How does a small helical protein grip a surface that is part grease and part charge? The site considered here, on a DUF3077 domain-containing protein from Oxalobacteraceae, mixes nonpolar side chains with acidic and basic ones across helices and loops. A binder has to cover the former while finding partners for the latter.

Target sequence: MTRINTSPQLSQTAARSEHQSFSLLADELRFDASAQFMALTLDLSQGIKTCLSLIHASHLAREEDDDAYPPMLNVADTEGLTRMAMAAAGVLSERAGSHIDILNASHMKAGEQTLSN

Starting binder, 74 residues in two helices: SEERSKKIEELVYKILSLWLSYFELQDEIIIILEGEDIDEEDKEEIEELMEEAEEINEEIRKYKAELRKVLQEQ

This is the structural model for those sequences.
Amino acid sequence: MTRINTSPQLSQTAARSEHQSFSLLADELRFDASAQFMALTLDLSQGIKTCLSLIHASHLAREEDDDAYPPMLNVADTEGLTRMAMAAAGVLSERAGSHIDILNASHMKAGEQTLSN
Amino acid sequence: SEERSKKIEELVYKILSLWLSYFELQDEIIIILEGEDIDEEDKEEIEELMEEAEEINEEIRKYKAELRKVLQEQ
């Protein structure tokens, strides 16, 4: 029982330098919409950060104009990354809006119960 | 070099394709969970989608590591 779980924290600490996805959710939370939304938010934010980091690094390489260190991405690849980042942010915004609607509906339902007494 | 640039482009394309697939799986899970009356069939589908997403995430990590290595070389 305890022996299998004795090392999860050390493994977790070593792995935290890497991208983590759904594996961060406790098993009992995988059917919780709010928890999955937070996991989506984490993964999309990290993906957007990666896209922007690559775009930024390529921009800096072009400003240096150093033949030994040319841009790692051409303009077409930069456009692709930009469109991916925009799409990801759009979906994140849509999911956040839907989740806010759910939270607002739950709050109003609680207030209606109070008034009906 | 041209060889380095082509390798970077190839790795970026693979990462983008995998990330798009991963993103679509996450969005589908959320859409199922935002529906009404989630049954056992829905839960099985979510678990299957999560397993698929984990496989894609492992591949993304592999190509990100390769990209990092190439970026540090000349």

Every structure and binding outcome here is a computed prediction, not a measurement. Each step alters the incumbent, the best design so far, and is judged against it.

## Step 1: R61F

What does R to F at position 61, in the binder's second helix, do?

Result: The design ranks about the same, and the incumbent stays. R61 has no steady target contact to lose, and the variant cannot be placed reliably enough to say what the ring touches.

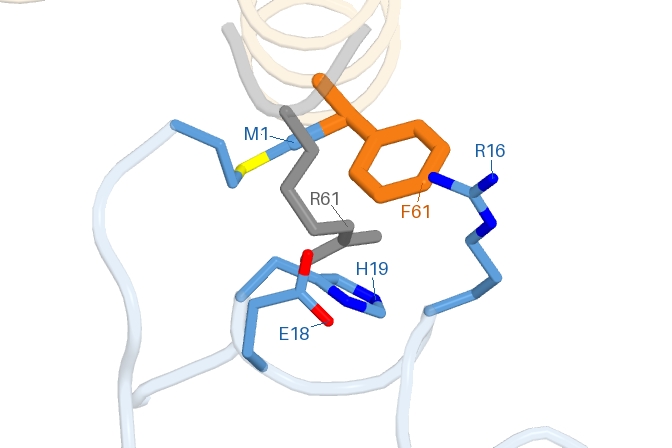
R61F near target R16, E18 and H19, with the old side chain gray, the new one orange and target residues blue. Dashes in these pictures mark polar contacts in a single prediction; the text counts only contacts that most of the models share.

## Step 2: E54Y

How does E to Y at position 54, in the same helix, fare?

Result: The ranking is essentially unchanged, so the swap is dropped. E54 hydrogen-bonds to target S21, while Y54 finds no steady partner. Binder V12 also leaves target L73, and binder Q26 loses its hydrogen bond to target D43, all at little apparent cost.

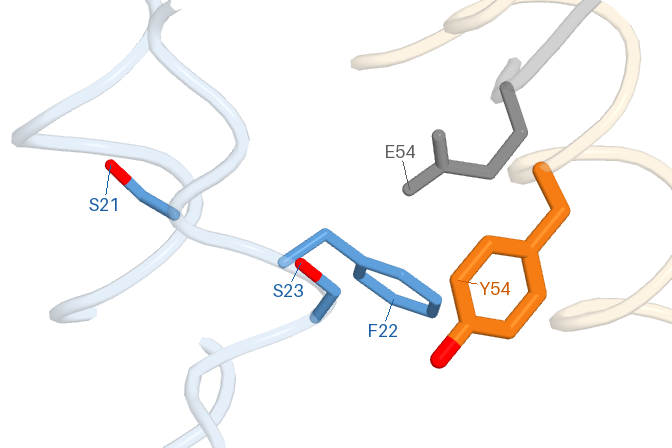
E54Y beside target S21, F22 and S23.

## Step 3: K64E

What follows a charge reversal, K to E at position 64?

Result: It is predicted to impair binding. K64 only grazes target T50, and the variant's placement is uncertain. Charge may matter here, but the contacts do not explain the loss.

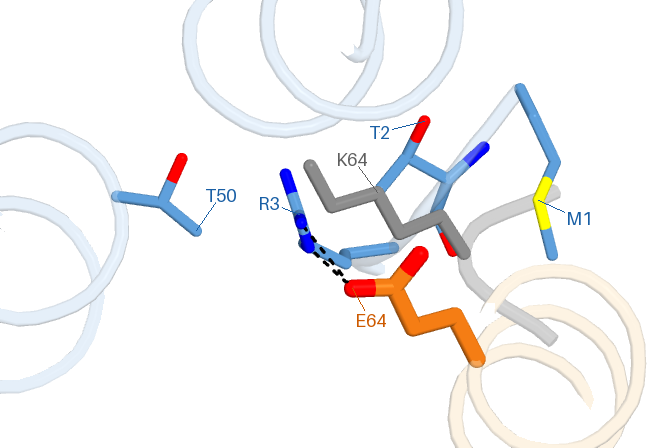
K64E with target M1, T2, R3 and T50.

## Step 4: L71N

What about L to N at position 71, near the binder's C-terminus?

Result: This ranks lower. L71 rests against target M72, while the variant has no dependable pose. A polar amide is probably a poor substitute for leucine against a greasy methionine.

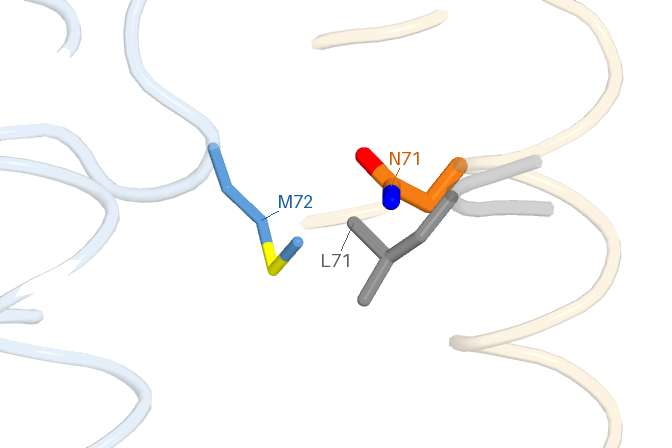
L71N next to target M72.

## Step 5: D27W

How does the first helix take D to W at position 27?

Result: The swap is predicted to be damaging. D27 forms a salt bridge with target R95, which tryptophan cannot do. Lost charge pairing or added bulk could be responsible, though the model gives no trustworthy arrangement to check.

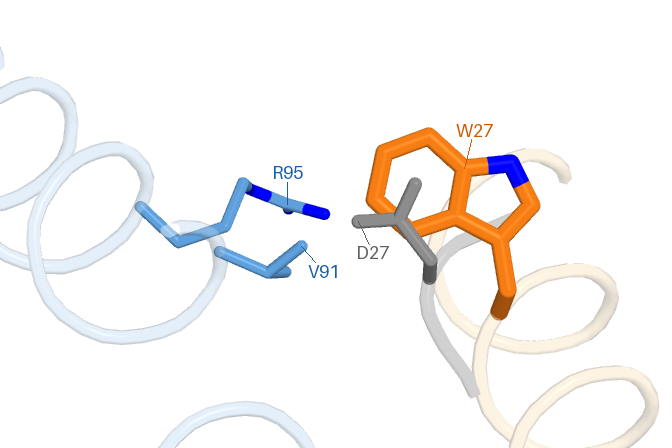
D27W with target V91 and R95.

## Step 6: I30V and E47D

What happens with I to V at position 30 together with E to D at position 47?

Result: The pair ranks better and becomes the incumbent. V30 keeps the isoleucine's contacts with target Q36 and L40 and adds R95. D47 retains the salt bridge to target R30 and the contact with F31, but no longer packs against R30.

Binder D27 now meets target V91 and binder I31 meets target R95, while binder I8 and V12 leave target M72 and L73. Shorter side chains may let this end settle more snugly, but neither swap can be credited alone.

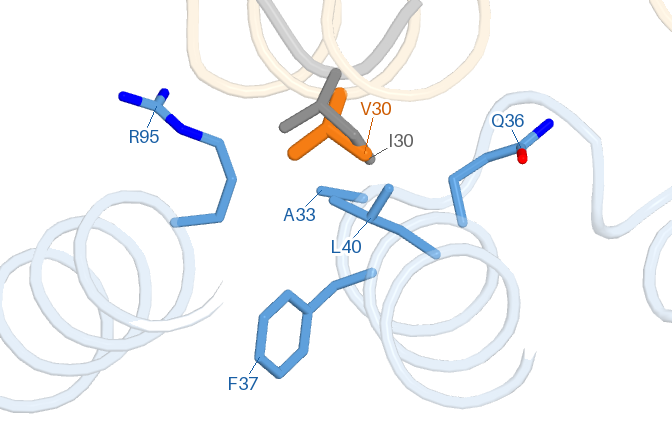
I30V among target A33, Q36, F37, L40 and R95.

## Step 7: D47G

What if the side chain goes altogether, D to G at position 47?

Result: The design ranks worse and cannot be positioned with confidence. Glycine has nothing to replace the aspartate's salt bridge to target R30 or its packing on F31. It also tends to loosen helices, which may contribute.

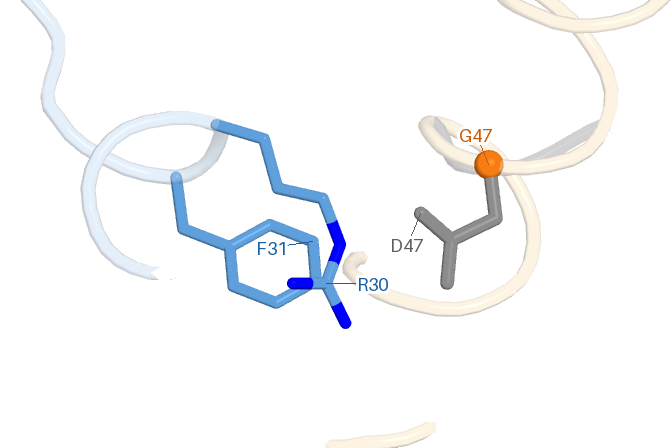
D47G overlaid on the incumbent, beside target R30 and F31.

## Step 8: N57D

Does N to D at position 57, in the second helix, matter?

Result: It is predicted to be tolerated, without displacing the incumbent. Both side chains merely brush target Q20, so the new charge seems to have little to act on. Binder I8 regains target M72, and binder D27 loses target V91.

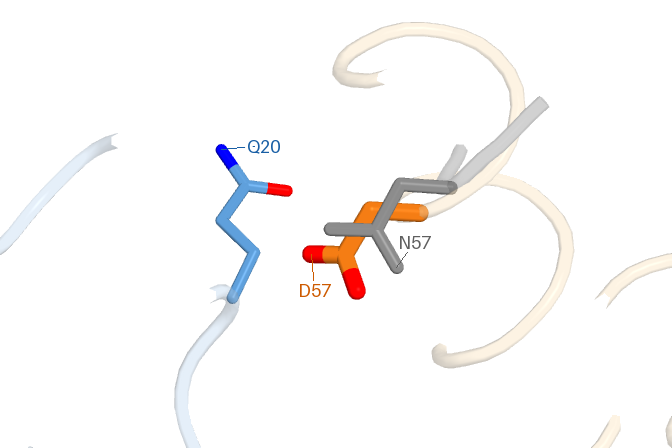
N57D near target Q20.

## Step 9: I31V

What comes of I to V at position 31, in the first helix?

Result: The ranking holds level, and I31 stays. Isoleucine lies against target R95, which valine scarcely reaches, and binder D27 again loses target V91. These contacts appear dispensable.

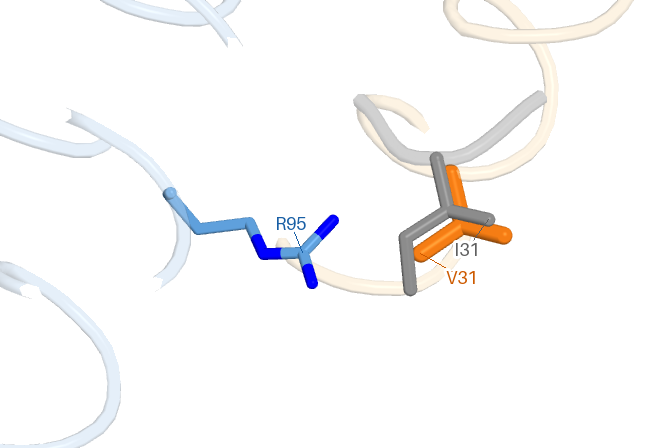
I31V beside target R95.

## Step 10: L33K

How about L to K at position 33, late in the first helix?

Result: Binding is predicted to diminish sharply. L33 nestles among target F31, A33 and Q36, and no convincing pose emerges with lysine. A plausible reason is the cost of pushing a charge into a largely nonpolar patch.

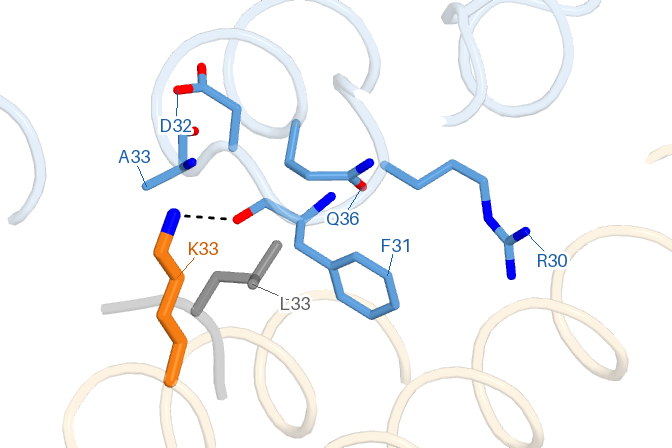
L33K with target R30, F31, D32, A33 and Q36.

## Step 11: E9S

What does E to S at position 9, early in the first helix, do?

Result: It is predicted to improve binding and joins the incumbent. E9 sat close to the like-charged target D77 in the starting design and by now has no steady contact. S9 hydrogen-bonds to D77, although binder D27 loses target V91. A small neutral donor probably suits this acidic spot better than another carboxylate.

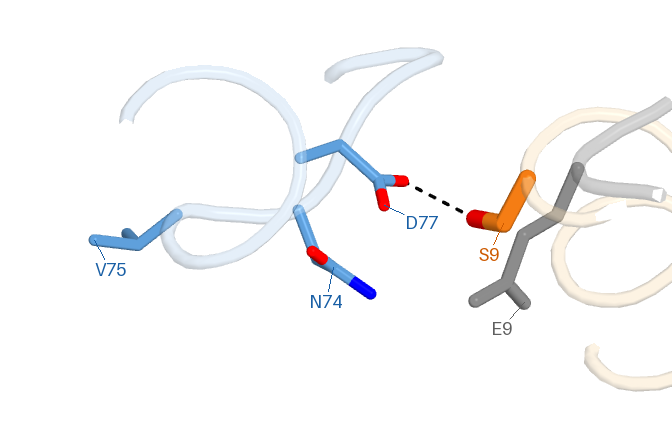
E9S near target N74, V75 and D77.

## Step 12: L71F

How does a ring compare, with L to F at position 71?

Result: The two rank about equally, so leucine remains. Each packs against target M72. Together with the asparagine in step 4, this suggests that nonpolar character matters more here than exact shape.

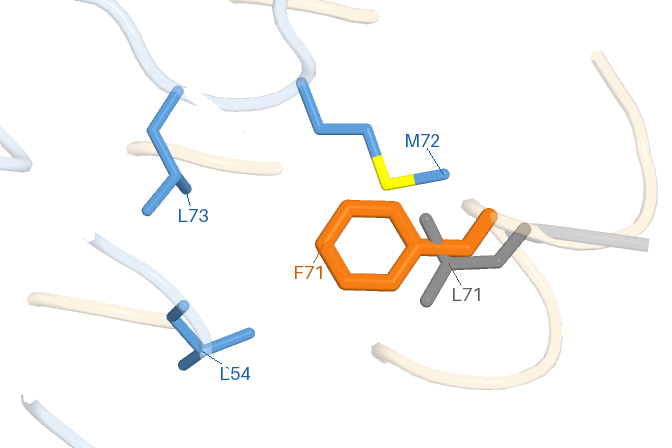
L71F with target L54, M72 and L73.

## Step 13: F23Y

What does an added hydroxyl do, with F to Y at position 23, midway along the first helix?

Result: The design ranks far higher and is the new incumbent. Y23 preserves the phenylalanine's packing on target L44 and M84, adds packing on H19 and D43, and hydrogen-bonds to H19 and the D43 backbone. The likely benefit is that the ring still covers nonpolar surface while its hydroxyl finds polar partners.

Binder S9, L16 and W19 also gain target N74, G80 and T50 respectively, while binder Y22 and I29 leave target F22.

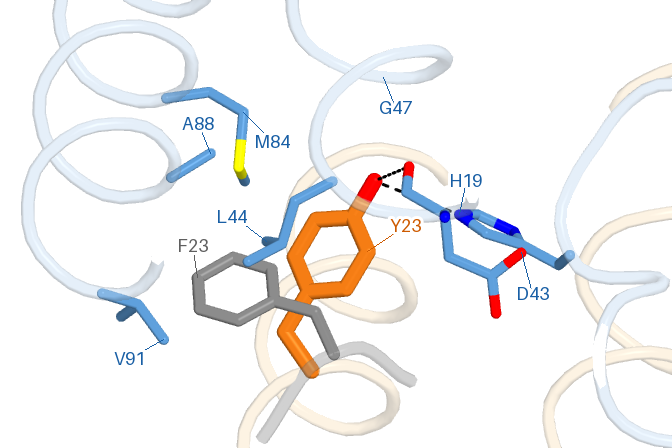
F23Y among target H19, D43, L44, G47 and M84.

## Step 14: L33Y

What happens with L to Y at position 33?

Result: The ranking barely moves, and leucine is kept. Y33 holds on to target F31 but not A33 or Q36, and the binder adopts a different pose. An uncharged ring seems acceptable where lysine is not, though it is no simple replacement.

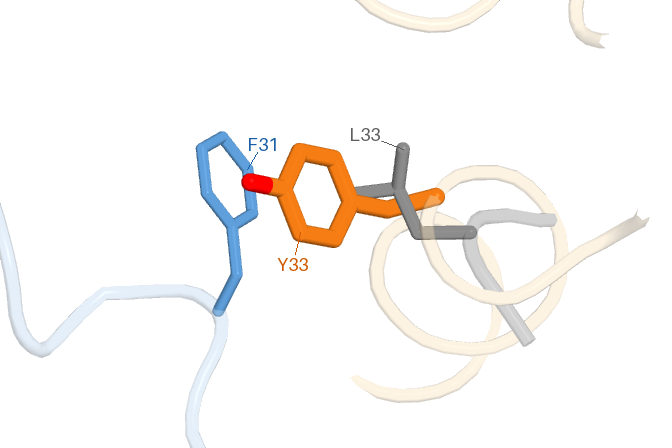
L33Y beside target F31, with the old binder laid onto the new pose.

## Step 15: L16Q and M50L

How does L to Q at position 16 fare alongside M to L at position 50?

Result: Together they rank far worse. Q16 keeps the leucine's contacts with target G80 and L81 but loses M84. L50 packs on target F22 and R30, as methionine does. Binder V12 gains target L81 and binder Y22 regains target F22, without rescuing the design. A polar amide on a greasy patch is the likelier culprit, but neither swap is tested alone.

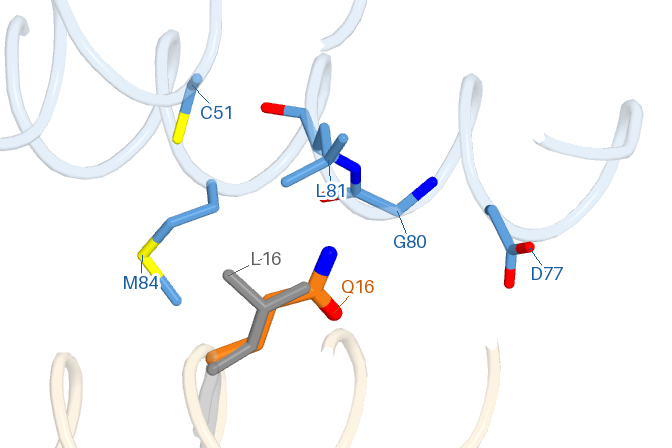
L16Q with target C51, D77, G80, L81 and M84.

## Step 16: A53H

What is the effect of A to H at position 53, in the second helix?

Result: It is predicted to be highly damaging. Both residues touch target F22, but with histidine the pose shifts, and binder S9, L16 and W19 lose target N74, G80 and H19 respectively. The larger side chain may act as a wedge, disturbing distant contacts.

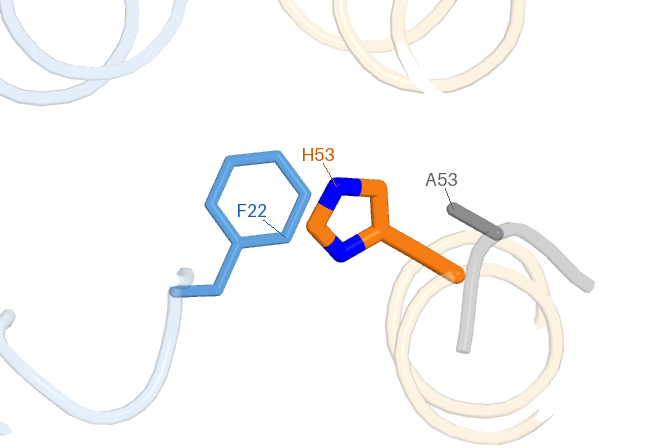
A53H against target F22.

## Step 17: Y23H

How does another polar ring do, with Y to H at position 23?

Result: It ranks lower, so tyrosine stays. H23 only skims target L40 and D43, without the tyrosine's hydrogen bonds or its packing on target L44 and M84. The pose shifts, undoing the gains that binder S9, L16 and W19 made in step 13, while binder Y22 returns to target F22. Histidine is probably too short and too polar to fill the same role.

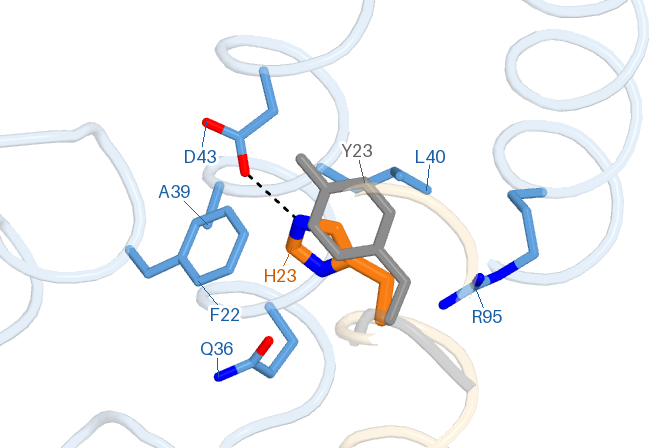
Y23H near target L40 and D43, with the old binder laid onto the new pose.

## What this target wants

The best design is the one from step 13, carrying E9S, F23Y, I30V and E47D. It ranks far above the start, with a confidently predicted interface.

Final binder: SEERSKKISELVYKILSLWLSYYELQDEIVIILEGEDIDEEDKEEIDELMEEAEEINEEIRKYKAELRKVLQEQ

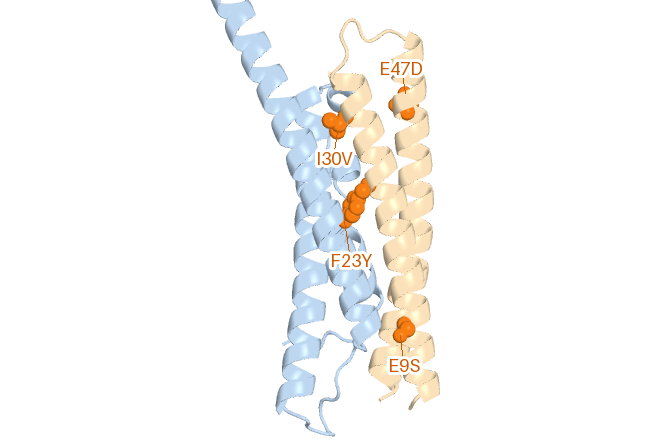
The final complex, with the target pale blue, the binder pale orange and the changed side chains as orange spheres.

The predictions favor a nonpolar and aromatic core on the binder's first helix. Binder L16 covers target G80, L81 and M84, and binder W19 covers target G47, T50 and C51. Tyrosine at position 23 gives the clearest gain, combining packing with hydrogen bonds. Binder Y22 and Q26 both hydrogen-bond to target D43, though neither they nor W19 were varied.

Around that core, the predictions favor a small neutral donor at binder position 9 for target N74 and D77, and acids at binder positions 27 and 47 for target R95 and R30. Lysine is preferred to glutamate at position 64 and pairs with target E18 in the final model. Binder position 30 suits a compact nonpolar residue, 33 an uncharged hydrophobic one, 53 a small one, and 71 leucine or phenylalanine.

The swaps to avoid, by these predictions, put a charge at binder position 33, bulk at 53, histidine at 23 or a polar amide at 71 and possibly 16, or remove the acids that face the target's arginines.